A tryptophan, set in a loop just beyond a short helix, was the landmark of this site on the ribosomal silencing factor RsfS from Halobacteroidaceae. Nearby lay leucines, a pair of threonines and several aspartates. The binder was a nanobody, numbered here sequentially along its chain. All structures and effects were computed, and none was measured in the laboratory.

The target: MELGDVETNKLAKKIASAAAKKAEDLLVLDMREITTLADYFIICSGSSTPHVRAILNAIGDDLEEEVRPVRKEGTDNNRWIVLDYADVIVHIFHQEEREHYNLEKLWGDAKEVSWQDL

The starting nanobody: EVQLVESGGGLVQPGGSLRLSCAASGVTSSNYIMGWFRQAPGKGREFVATHGYIDGKDRTNYADSVKGRFTISRDNAGNSVYLQMNSLRAEDTAVYYCLFSGISERRAILGPPYWGQGTQVTVSS

That tryptophan, W107, met the binder's I33 in CDR1, I54 in CDR2, and I103 and L110 in CDR3. Framework residues rested against the target's H100 and K105. Each trial was made on the incumbent, the best design so far.

The first trial combined D55->Y, R59->Y and R107->H, and came out behind in the prediction. In CDR2, D55 had hydrogen-bonded to target T35 and T36, and R59 had paired with target D109. In CDR3, R107 had paired with target D87. The variant had no reliable pose, and the loss could not be assigned to any one substitution.

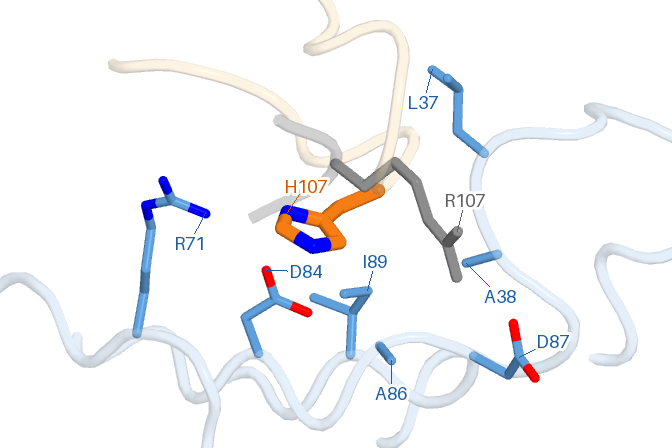
R107->H overlaid on the earlier pose near target L37, A86 and D87, with the old side chain gray, the new one orange and target residues blue. These views use one predicted model apiece and draw its polar contacts as dashes; a bond that most other predictions lack is treated as absent in the text.

R106->W with A108->N, both in CDR3, was predicted to be tolerated. Neither new side chain held a steady contact, and the old ones had offered little. Binder R107 lost its salt bridge to target D87 at no evident cost. The incumbent stayed.

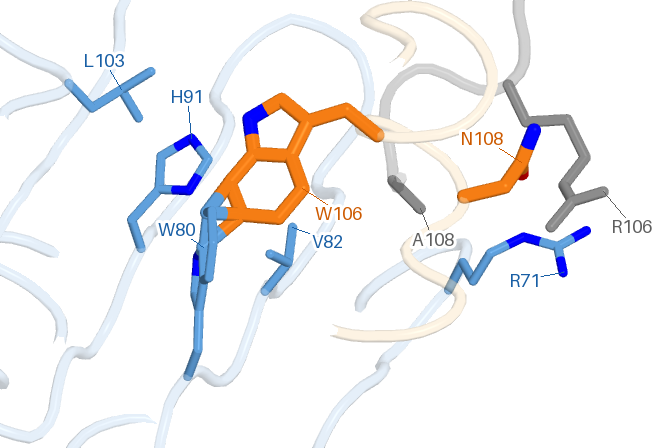
R106->W and A108->N near target R71, W80 and V82, with the old binder overlaid on the new pose.

G52->R, D55->E and G111->K together were predicted to bind better, and became the incumbent. In CDR2, where glycine had offered nothing, R52 lay against target W107 and formed a salt bridge with D109. Arginine plausibly suited the spot because its flat, charged tip can serve both an aromatic ring and an acid. E55 kept the threonine hydrogen bonds, K111 only grazed target W80, and binder R107 switched from target D87 to D84. No substitution could be credited alone.

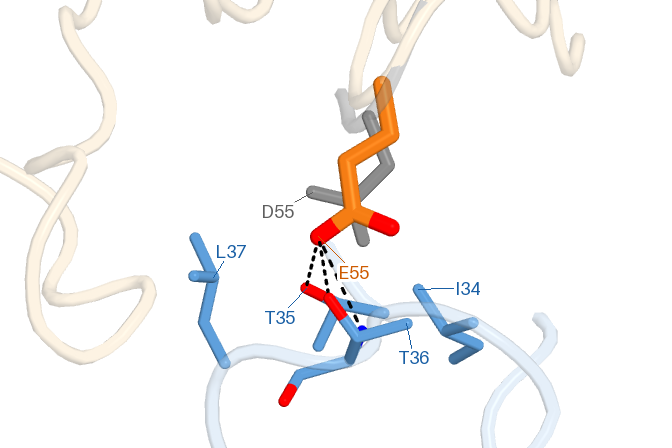
D55->E beside target T35 and T36.

With I33->V and E55->N, the nanobody was far less likely to bind, by the model, and had no dependable pose. Valine shortened a side chain that had touched target L106, while asparagine replaced the carboxylate at the threonines with a shorter, neutral amide. Either could have mattered.

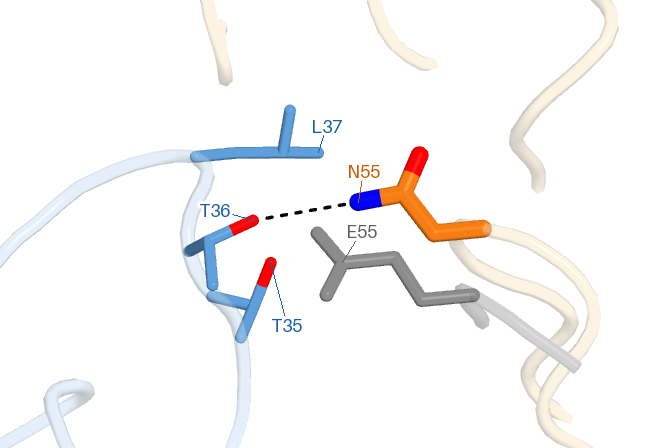
E55->N beside target T35, T36 and L37.

R52->G, E55->F and E105->A fell far behind in the prediction, again without a trustworthy pose. Binder E105 had only brushed target L37. The likelier causes were the removal of R52 from target W107 and D109, and a ring at 55 unable to replace the hydrogen bonds.

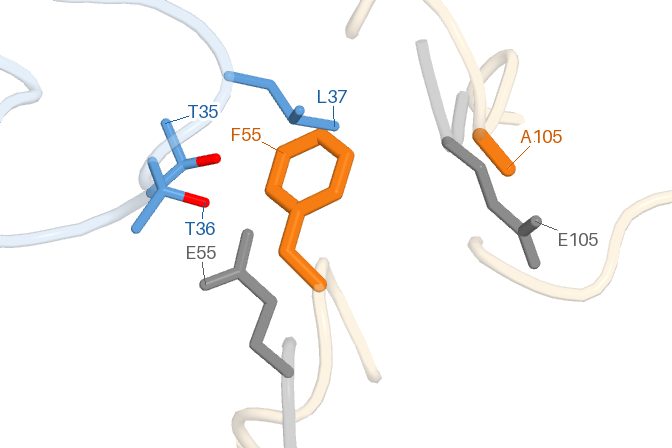
E55->F and E105->A near target T35, T36 and L37.

Three CDR3 substitutions, R107->K, L110->F and P113->L, left predicted binding about level. F110 spread from target L103 onto F41, W80, L106 and W107, and L113 kept the contact with target Y101. But K107 lacked arginine's salt bridge to target D84, and E55 lost its hydrogen bond to T35. Gains and losses may have cancelled, and the incumbent stood.

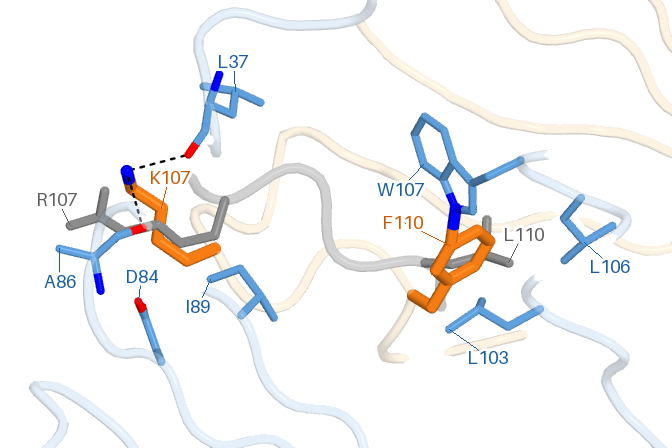
R107->K and L110->F among target D84, A86, L103, L106 and W107.

E55->R, on its own, was predicted to be severely damaging. No credible pose remained. Glutamate had accepted hydrogen bonds from the target's threonine loop, including the T36 backbone, whereas arginine is a bulky, positive donor. The loop appeared to need an acceptor.

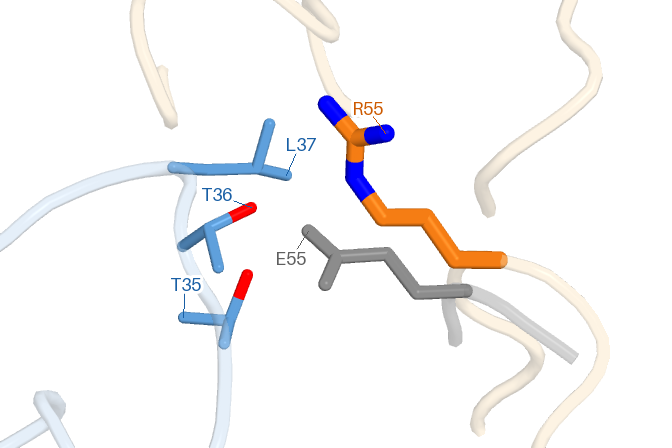
E55->R beside target T35, T36 and L37.

The next trial, I54->D, L99->N and R107->S, was predicted to bind much worse and could not be placed with confidence. It put a charge where I54 had touched target T35 and removed the long side chain that had reached target D84, A86 and I89. L99, in CDR3, had made no steady contact, though it might have supported the fold.

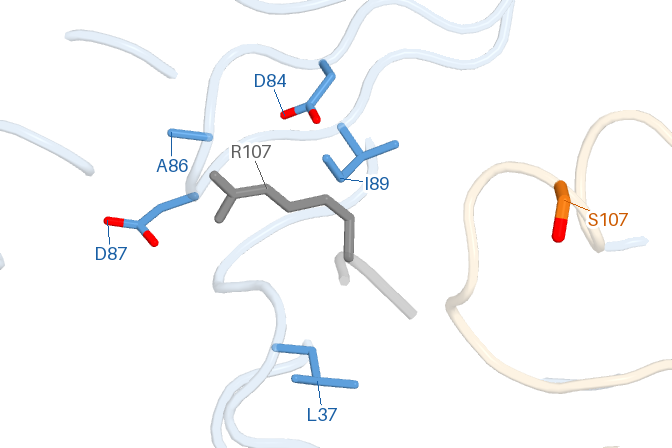
R107->S overlaid on the earlier pose near target D84, A86 and I89.

E55->Y, R59->Y and R107->K also came out far behind in the prediction, with no settled pose. The old residues had bonded to the target's threonines, D109 and D84, respectively. Since K107 had appeared in a tolerated variant, suspicion fell more on the tyrosines.

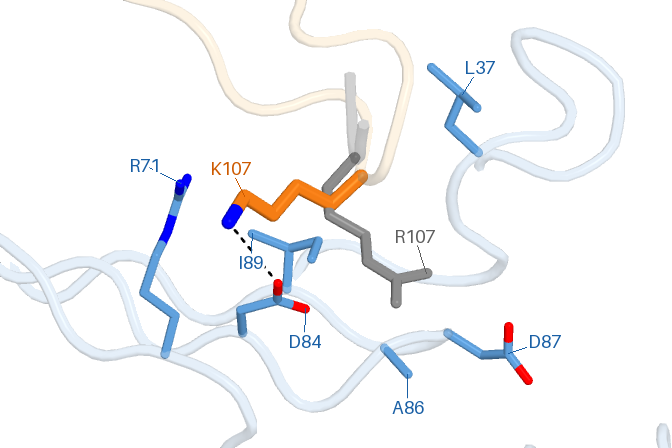
R107->K near target D84, A86 and D87.

I54->L with R106->E made binding more likely, by the model, and both were carried forward. Residue 54 traded target T35 for W107, a natural partner for leucine, and binder L110 also reached that ring. R106 had scarcely touched the target, but E106 formed a salt bridge with its R71, despite lying near the like-charged D84. Either substitution might have supplied the gain.

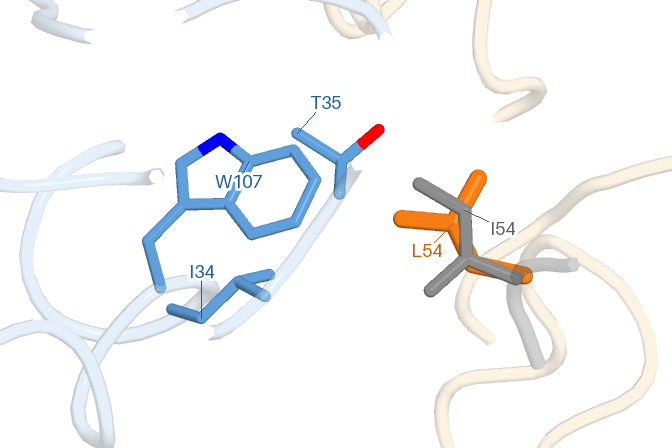
I54->L among target I34, T35 and W107.

S104->F and A108->V, in CDR3, were predicted to bind worse. F104 reached target T35, L37, F41 and W107, where serine had barely grazed L37. However, residue 108 moved from target T35 and L37 to V82, and binder I109 left target V82 and I89 for F41. The added bulk seemed to have displaced a loop that already fitted.

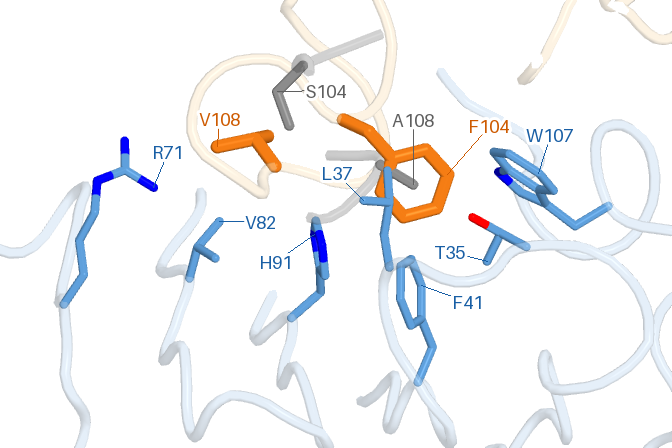
S104->F and A108->V near target L37, F41, V82 and W107, with the old binder overlaid on the new pose.

E106->D made no real difference to the prediction. The shorter acid kept the salt bridge to target R71 and no longer crowded D84, but that relief brought no clear benefit. Glutamate stayed.

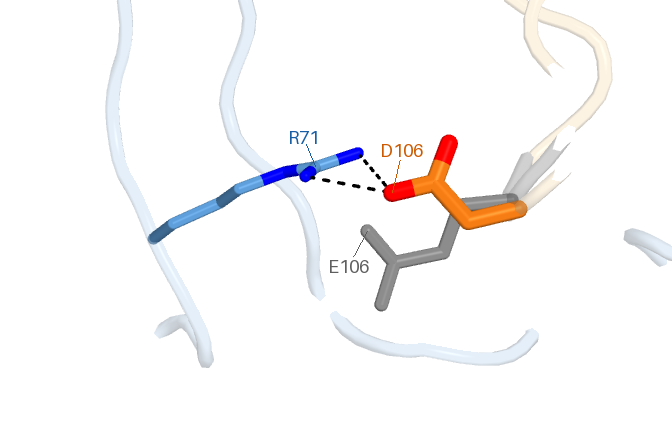
E106->D beside target R71.

For I33->L with L110->F, the predicted effect was damaging. Both kept their partners, target L106 for the first and L103, L106 and W107 for the second. Elsewhere, binder I103 left target W107 and E106 lost target R71, suggesting that the altered shapes had nudged CDR3.

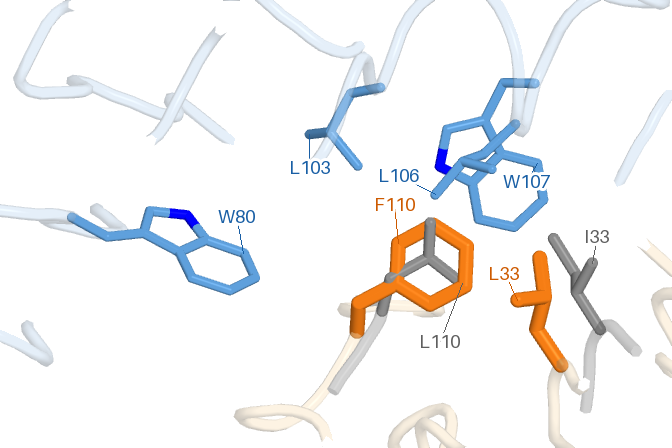
I33->L and L110->F near target L103, L106 and W107.

S101->V, in CDR3, was predicted to be advantageous and joined the incumbent. Serine had made no steady contact, and valine only just touched target L106, while framework W115 gained a hydrogen bond to target H100. A small nonpolar group may have steadied the loop, but these contacts explained little.

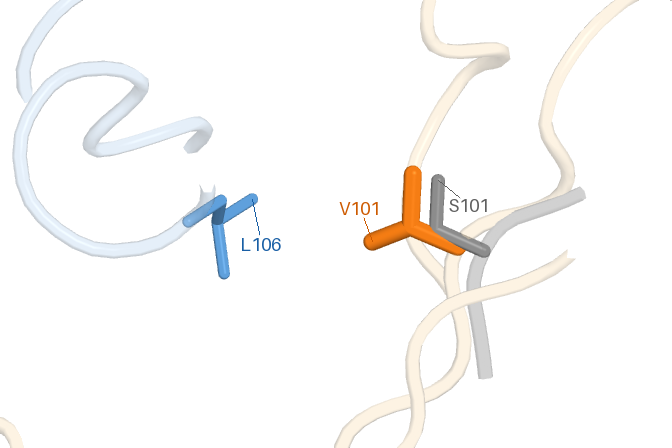
S101->V beside target L106.

E106->Y came out even in the prediction and was not kept. Tyrosine gave up the salt bridge but lay against target R71 and hydrogen-bonded to D84. Binder R107 gained hydrogen bonds to the target backbone, while W115 lost its own to target H100. Position 106 apparently did not require a charge.

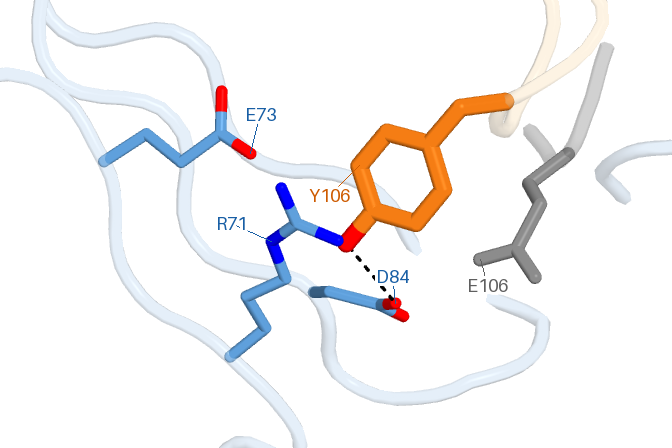
E106->Y among target R71, E73 and D84.

L110->F, this time alone, was predicted to bind far worse. Leucine had touched target L103, L106 and W107, but phenylalanine kept only W107, and binder R107 lost contact with target A86. The rigid ring probably fitted poorly in these surroundings, although it had been tolerated in an earlier incumbent alongside K107 and L113.

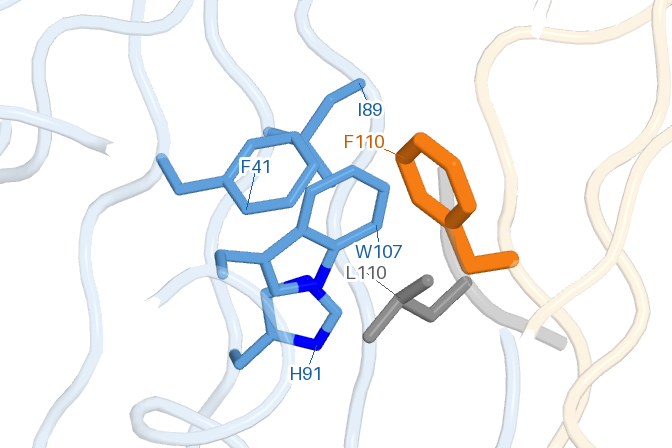
L110->F near target F41, I89 and W107, with the old binder overlaid on the new pose.

The best design thus carried G52->R, I54->L, D55->E, S101->V, R106->E and G111->K. It came out far ahead of the start in the prediction, with a moderately confident interface.

Its sequence: EVQLVESGGGLVQPGGSLRLSCAASGVTSSNYIMGWFRQAPGKGREFVATHRYLEGKDRTNYADSVKGRFTISRDNAGNSVYLQMNSLRAEDTAVYYCLFVGISEERAILKPPYWGQGTQVTVSS

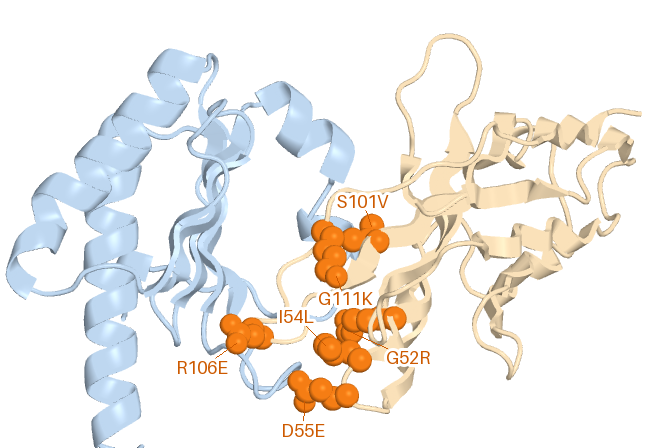
The whole final complex, with the target pale blue, the binder pale orange and side chains differing from the start as orange spheres.

The predictions favored a well-fitted nonpolar centre, with binder I33, F37, L54 and L110 covering the target's L103, L106 and W107, and a small valine at 101. Around it they favored an acid at binder 55 for the target's threonines, since every variant without one fell behind. The best design also placed arginines at 52 and 59 against target D109 and at 107 against D84, though none was tested alone. Binder 106 was permissive, accepting either acid or tyrosine. What the predictions discouraged was reversing the charge at 55, stripping several polar anchors at once, and adding bulk at 110 or at 104 and 108 together, even where a larger side chain touched more of the target.